Q: The target is a DUF1307 domain-containing protein from Erysipelotrichaceae.

Target sequence: MKKLLAGALIALTLCGCGSKAVETKTATCTNTTKQNGLTMDITTKYDYQDKTVVKQTQDAVITAKDKENYDFAKKYMESANMKDSTKDMKGVTYELKYDEEKLQVSEIMSIDFTKISADDYNTVTNGQANIDGKRFKIDLDKTINGMKASGFKCEL

Starting binder: GAAEKLLASLVIFFSVFGRNDKRKQKKFIKFLLKDKDEELIKQIEEILKNAEKEPDKYSDNEKKVIEALREALEEYKAAQ

The two are predicted to dock like this:
Amino acid sequence: MKKLLAGALIALTLCGCGSKAVETKTATCTNTTKQNGLTMDITTKYDYQDKTVVKQTQDAVITAKDKENYDFAKKYMESANMKDSTKDMKGVTYELKYDEEKLQVSEIMSIDFTKISADDYNTVTNGQANIDGKRFKIDLDKTINGMKASGFKCEL
Amino acid sequence: GAAEKLLASLVIFFSVFGRNDKRKQKKFIKFLLKDKDEELIKQIEEILKNAEKEPDKYSDNEKKVIEALREALEEYKAAQ
């Protein structure tokens, strides 16, 4: 079946055979949480195809009311910085940013579920995902329902 | 009430800030307590009382935050 002549015939059919790309849509979930002198605004975007989440991007912005709260938040987020632990993970991007003018610390993490391994996904969720190692899919409806149950507002 | 809102806020906060790391979560809670906010202390004590009374009501994530609250409050009081 993998002979050169069969390959040539397959190539001719490929010229006549288009495949339809599955449309990628985006769901957006948001939450604002205040605690004392800190406000955290979380925006999480889920790119999905049919009912499968293919990418997640989370942007968490911590705004401090004053310099003391900002210095604490900056020091605390730097000690929790995941740049080194995620730098070699396929499908993961991570950035921690500081804005001294706005007194803001921003963490942005992106996960491409078509590239990340189950082991790496378990690592970035600190064991909470508990996904079986070889094959996994992230269900859209379960994800959105879980986010709403946690207090997020979600729009599809 | 106010105590339930505090717990819910900390669960969300620790989903990013402290990420299931009890040591870091305790450090954050102690930072909140540094101003000796009596209302905050009462809310934490109410959370702990409610969790002892009805432990099966809480999720695994909530239970972890509750334990961090308990330890941080005990350590805060011991340092006073």
């Amino acid at each position: 079946m993998k002979k050169l002549l069969a390959g040539a015939l397959i190539a001719l059919t490929l010229c006549g055979c288009g495949s339809k790309a599955v449309e990628t849509k985006t769901a957006t979930c948001t939450n604002t949480t205040k605690q004392n002198g800190l406000t955290m605004d979380i925006t999480t975007k889920y790119d999905y195809q049919d009912k499968t989440v293919v990418k997640q991007t989370q942007d968490a912005v911590i705004t401090a009311k004053d310099k003391e709260n900002y210095d604490f938040a900056k020091k605390y987020m730097e000690s929790a910085n995941m740049k080194d632990s995620t730098k070699d993970m396929k499908g993961v991007t991570y950035e921690l940013k500081y804005d001294e003018e706005k007194l803001q610390v921003s963490e942005i993490m992106s996960i491409d579920f078509t590239k990340i391994s189950a082991d790496d996904y378990n690592t970035v969720t600190n064991g909470q995902a508990n996904i079986d190692g070889k094959r996994f899919k992230i269900d859209l409806d379960k994800t959105i329902n879980g986010m709403k149950a946690s207090g997020f507002k979600c729009e599809l | 009430g106010a105590a339930e809102k505090l717990l819910a806020s900390l669960v969300i906060f620790f989903s990013v800030f402290g990420r299931n790391d009890k040591r870091k979560q305790k450090k954050f809670i102690k930072f909140l307590l540094k101003d000796k906010d009596e209302e905050l202390i009462k809310q934490i004590e109410e959370i702990l009382k409610n969790a002892e009374k009805e432990p099966d009501k809480y999720s695994d994530n909530e239970k972890k935050v509750i334990e961090a609250l308990r330890e941080a409050l005990e350590e805060y009081k011991a340092a006073q």

A: All structures and changes in binding described here are computed predictions, not laboratory measurements.

Q: The best design so far serves as the template for each round, beginning with the starting binder. True or false: Phe31Ala in the binder strengthens binding.

A: False; predicted binding gets far weaker. Phe31, in the binder's second helix, rests against the target's Asn69 and Phe72. With alanine there, no reliable binding arrangement emerges, which suggests that a methyl group cannot replace the ring's broad packing surface.

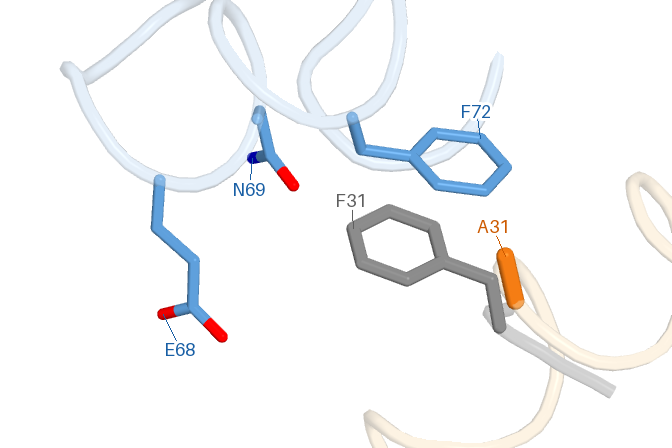
Phe31Ala beside target Glu68, Asn69 and Phe72, with the old side chain gray, the new one orange and target residues blue. The close-ups each come from a single predicted structure, whose polar contacts are dashed; the text counts only contacts that most of the models share.

Q: Would Asn61Ser strengthen the binder's grip?

A: No, predicted binding stays roughly where it was. Either small polar residue in the fourth helix only grazes the target's Gln128. Binder Ser9 gains a hydrogen bond to target Thr33 without evident benefit, and the template stays.

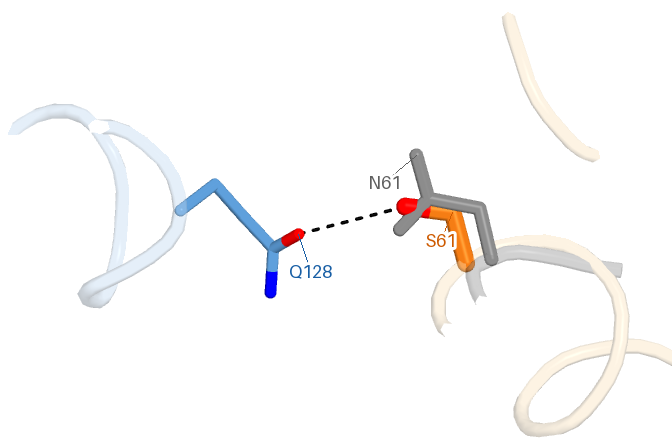
Asn61Ser near target Gln128.

Q: True or false: the Arg19Val variant binds less tightly than the template.

A: False; predicted binding is roughly equal. Arg19, in the loop after the first helix, forms a salt bridge with target Glu107, lies against Met82 and hydrogen-bonds through its backbone to Asn126. Valine trades these for packing on target Tyr76, while binder Lys24 loses its packing on Tyr76 and Ser79. The salt bridge seems dispensable in this setting, but with no gain, the template keeps arginine.

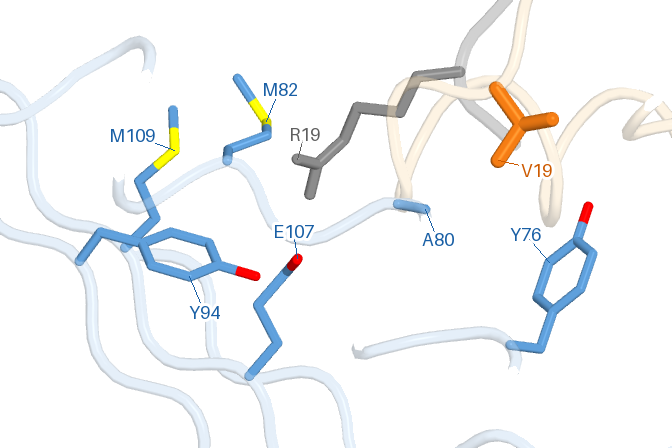
Arg19Val with nearby target residues, including Tyr76, Met82 and Glu107.

Q: What's the binding verdict on Leu10Lys?

A: Unfavorable: predicted binding is much weaker, and the complex has no dependable arrangement. Leu10, in the first helix, makes no consistent contact with the target, so lost contacts don't explain this. Perhaps leucine supports the binder's own fold in a way that charged lysine cannot.

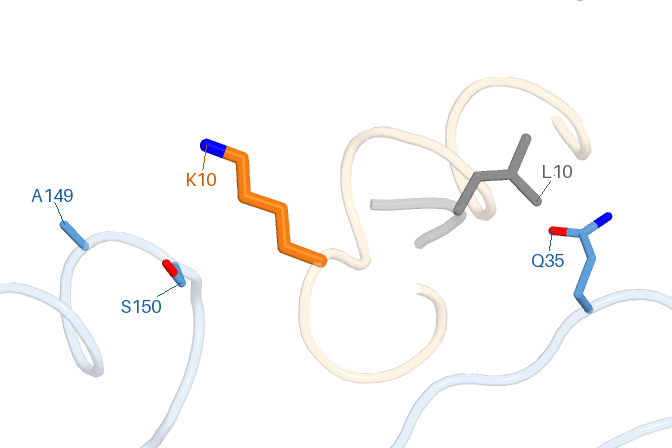
Leu10Lys laid onto the earlier design's pose, near target Gln35, Ala149 and Ser150.

Q: Is complex formation favored or disfavored by Phe31Ile?

A: Strongly disfavored, according to the prediction. Isoleucine still meets the target's Phe72 but loses Asn69. Binder Leu6 picks up target Gln35 as Leu32 lets go of it, and binder Lys24 stops packing on target Tyr76. Taken with the alanine result, this suggests that position 31 needs the reach and flat face of a ring as well as hydrophobicity.

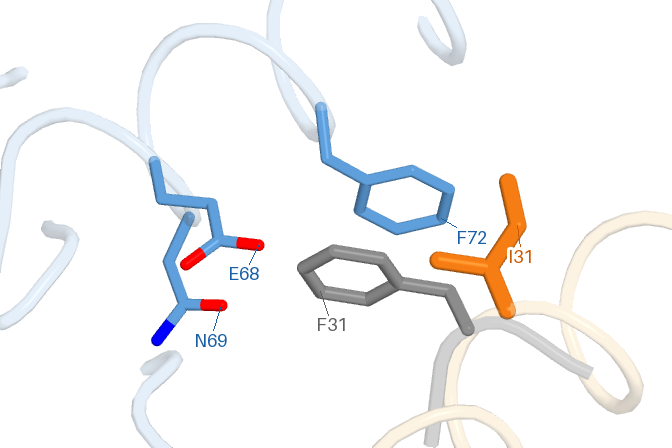
Phe31Ile beside target Glu68, Asn69 and Phe72.

Q: True or false: Phe13Met strengthens binding to the target.

A: True, predicted binding improves, and this variant becomes the template. Phe13, in the first helix, packs against the target's Met40. Methionine keeps that contact and also reaches Thr33 and Gln35, probably because a flexible chain follows the surface of these strands better than a rigid ring. Elsewhere, binder Asn20 gains a hydrogen bond to the backbone of target Asn126, and binder Arg19 leaves target Met82.

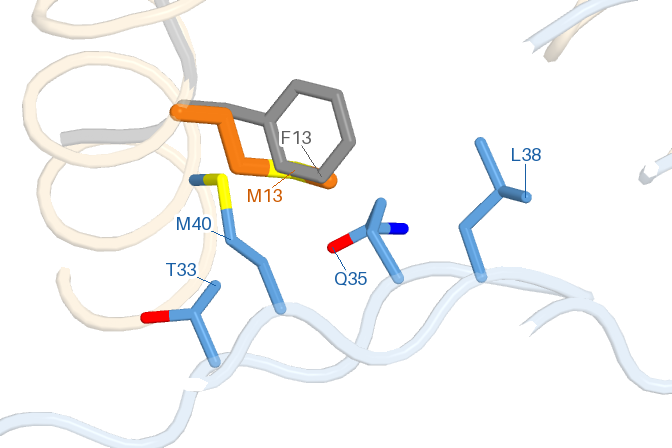
Phe13Met among target Thr33, Gln35, Leu38 and Met40.

Q: Would Asn20Asp strengthen the grip?

A: No, it is predicted to weaken it. The binder's loop residue Asn20 nestles against target Asn126, hydrogen-bonding through both its backbone and its side chain. Aspartate hardly reaches that residue. Binder Arg19 regains target Met82 and binder Lys24 bonds to the backbone of target Ser79, but these do not make up the difference. A charge may be unwelcome beside this neutral target loop.

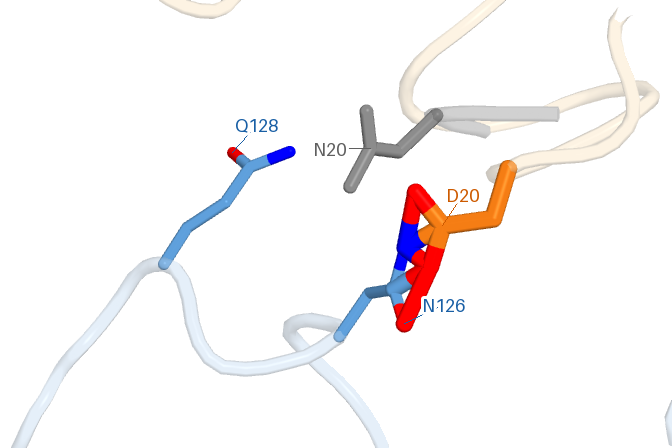
Asn20Asp near target Asn126 and Gln128.

Q: True or false: the Asn20Arg variant binds less tightly than the template.

A: True, it is predicted to bind less tightly. Arginine also just brushes target Asn126, and the whole binder shifts. Its Ser9 gains hydrogen bonds to target Asn31 and Thr33, and its Asn61 settles against Gln128. Meanwhile binder Ile12, Met13 and Lys24 lose their packing on target Asn31, Thr33 and Tyr76, respectively. Charge of either sign appears to suit position 20 poorly.

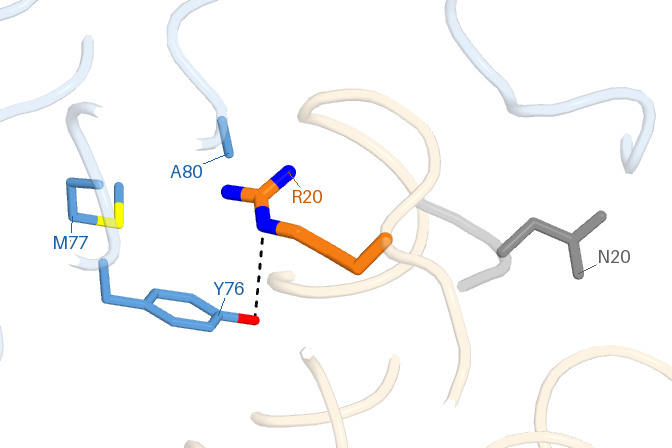
Asn20Arg with the old binder laid onto the new pose, near target Tyr76, Met77 and Ala80.

Q: What's the binding verdict on Val16Tyr?

A: Unfavorable: weaker predicted binding. Val16, in the first helix, fits against the target's Met40, Ala60 and Met77. Tyrosine keeps Met40 but exchanges the others for Ile42 and Gln58. The long, polar-tipped ring is probably too large for the hydrophobic spot that valine occupies.

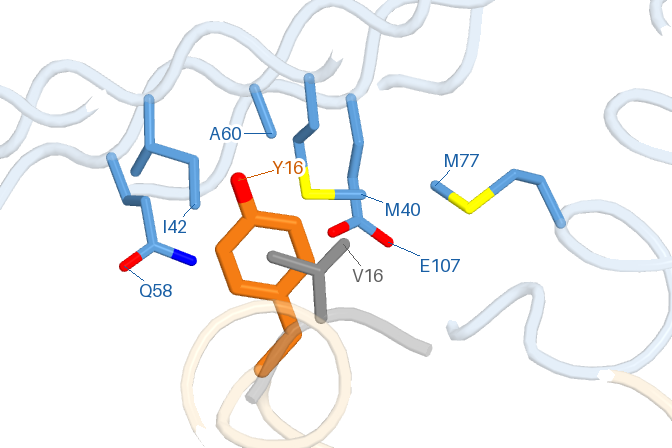
Val16Tyr among target residues including Met40, Ile42, Gln58, Ala60 and Met77.

Q: Is complex formation favored or disfavored by Met13Tyr?

A: The prediction has it heavily disfavored. Tyrosine holds on to target Met40 but turns from Thr33 and Gln35 toward Ile62 and Tyr76. Binder Arg19 regains target Met82 while losing its backbone bond to Asn126, and binder Lys24 slips off target Tyr76. Neither ring tried at position 13 matches methionine, which supports the idea that this spot rewards flexibility.

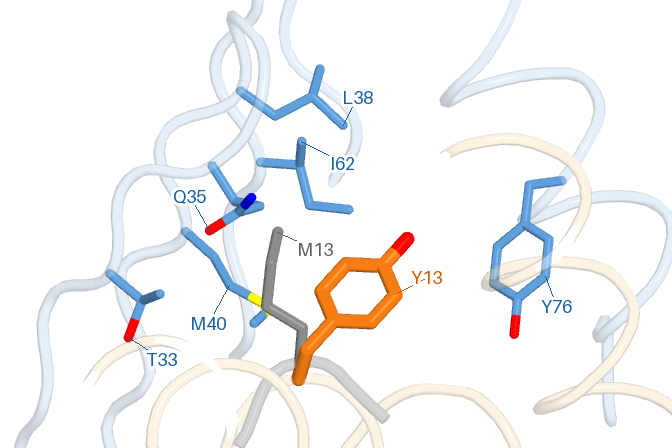
Met13Tyr among target Thr33, Gln35, Leu38, Met40, Ile62 and Tyr76.

Q: True or false: Lys34Met strengthens binding to the target.

A: False; predicted binding falls sharply. Lys34, in the second helix, lies against the target's Glu68, whereas methionine finds no lasting partner. The binder's loop loosens too: Phe17 loses target Ile62, and Arg19 and Asn20 each lose a hydrogen bond to target Asn126. Lysine's positive charge may help position the helix beside the glutamate, although no salt bridge is modelled.

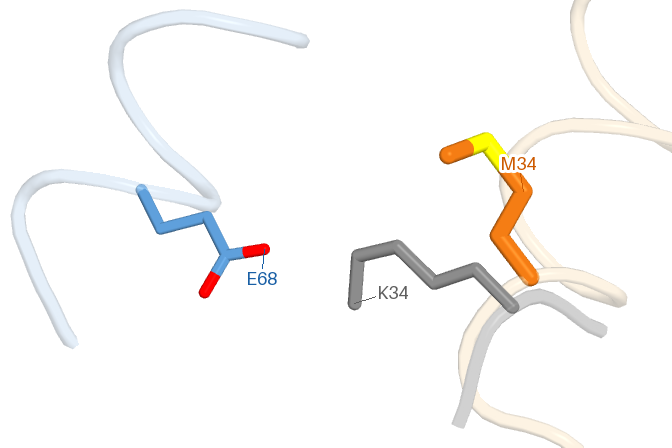
Lys34Met beside target Glu68.

Q: Would Asn20Phe strengthen the binder's hold?

A: Yes, predicted binding strengthens, and Phe20 joins Met13 in the template. Phenylalanine gives up asparagine's hydrogen bonds and only skims target Asn126, so the contacts don't account for the gain. Aspartate and arginine lose those same bonds, which makes that loss an inadequate explanation for their results. A preference for an uncharged side chain would fit all the variants here, but remains an inference.

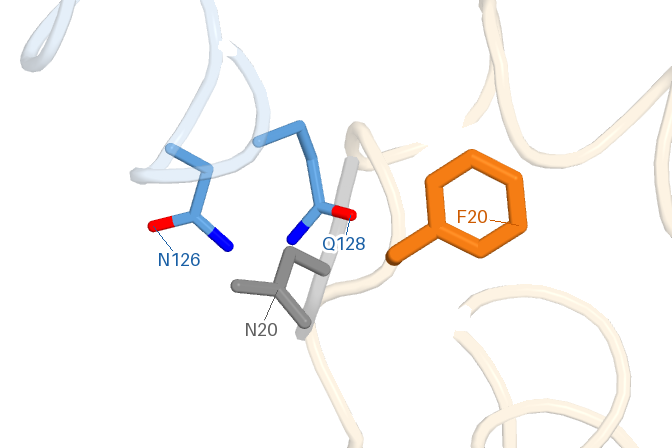
Asn20Phe near target Asn126 and Gln128.

Q: True or false: the Asp37Gln variant binds less tightly than the template.

A: True, its predicted binding is weaker. Both residues, in the loop after the binder's second helix, make only glancing contact with target Asn36. Farther away, binder Phe17 gains target Ala60, while binder Lys24 loses its backbone hydrogen bond to target Tyr76. The effect may be indirect, since aspartate often stabilizes turns and helix ends.

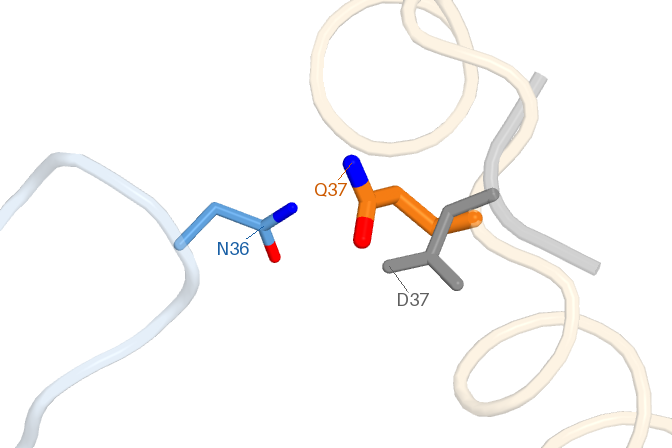
Asp37Gln near target Asn36.

Q: What's the binding verdict on Phe17Leu?

A: Favorable: stronger predicted binding, so Leu17 enters the template. Phe17, just past the first helix, spreads across the target's Leu38, Met40, Ile62, Tyr76 and Met77. Leucine retains only Met40, Tyr76 and Met77. A smaller hydrophobic side chain may sit more comfortably between the target's strands and helix, even though it touches less of them.

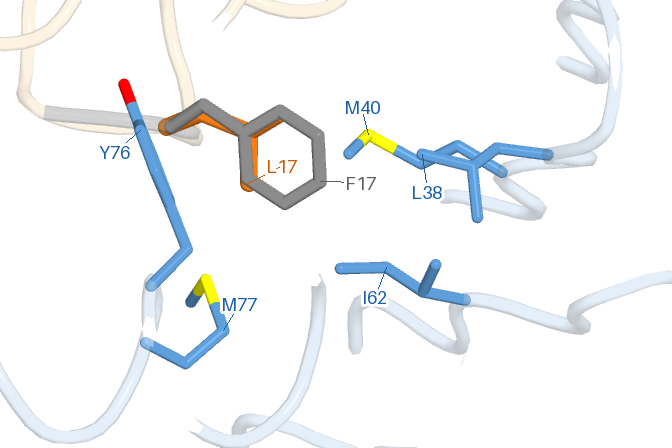
Phe17Leu among target Leu38, Met40, Ile62, Tyr76 and Met77.

Q: Is complex formation favored or disfavored by Asp37Phe?

A: Strongly disfavored in the prediction, which no longer places the binder with confidence. Aspartate's marginal contact with target Asn36 hardly explains so large a drop. Since glutamine also does worse, the short acidic side chain may be shaping the binder's loop.

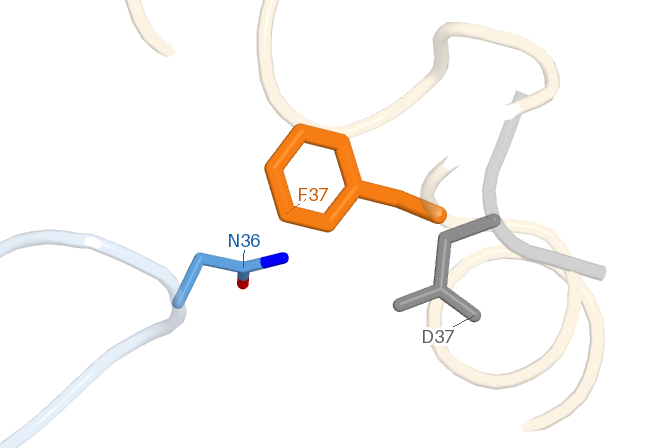
Asp37Phe laid onto the earlier design's pose, near target Asn36.

Q: True or false: Ser59Asn strengthens binding to the target.

A: False; predicted binding is essentially unchanged. Neither residue in this binder loop keeps in contact with the target, and exchanging one small polar side chain for another seems to matter little. The template retains serine.

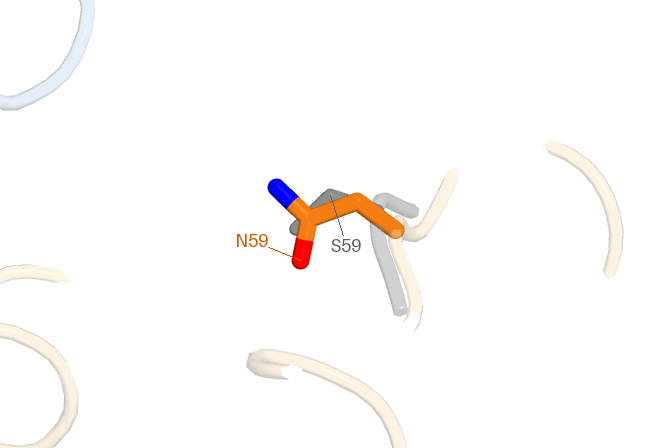
Ser59Asn, with no target residue close enough to be drawn.

Q: Which design comes out best overall?

A: The one carrying Phe13Met, Phe17Leu and Asn20Phe. It has a confidently modelled interface and is predicted to bind far better than the starting binder.

Its sequence is: GAAEKLLASLVIMFSVLGRFDKRKQKKFIKFLLKDKDEELIKQIEEILKNAEKEPDKYSDNEKKVIEALREALEEYKAAQ

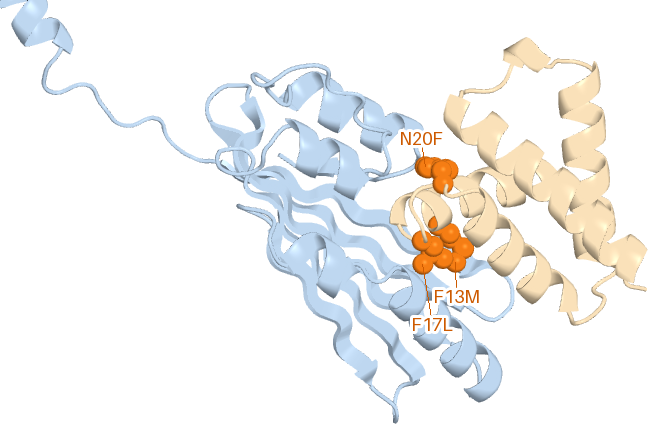
The whole final complex, with the target pale blue, the binder pale orange and the side chains that differ from the start as orange spheres.

Q: What does this target want from a binder?

A: The predictions favor modestly sized hydrophobic side chains around the target's Met40. On the binder, that means flexible Met13, also reaching target Thr33 and Gln35; compact Val16, also touching Ile42; and Leu17, extending to Tyr76 and Met77. Aromatic rings fare worse at each of these positions.

Rings appear better suited to the target's helical surface. Binder Phe31 covers target Glu68, Asn69 and Phe72, and neither smaller replacement does its job. Binder Phe28, though never varied, packs against target Leu38, Phe72 and Tyr76. At binder position 20, the predictions favor phenylalanine, which ends up against target Gln128, and disfavor both charged residues tried.

Polar contacts border this core. Binder Lys34 is worth keeping beside target Glu68, and the untested Lys24 hydrogen-bonds to target Tyr76 and Ser79. Binder Arg19 pairs with target Glu107, though valine does about as well in the starting design. Finally, the predictions argue against replacing binder Leu10 with lysine or Asp37 with glutamine or phenylalanine, even though these positions have little or no contact with the target.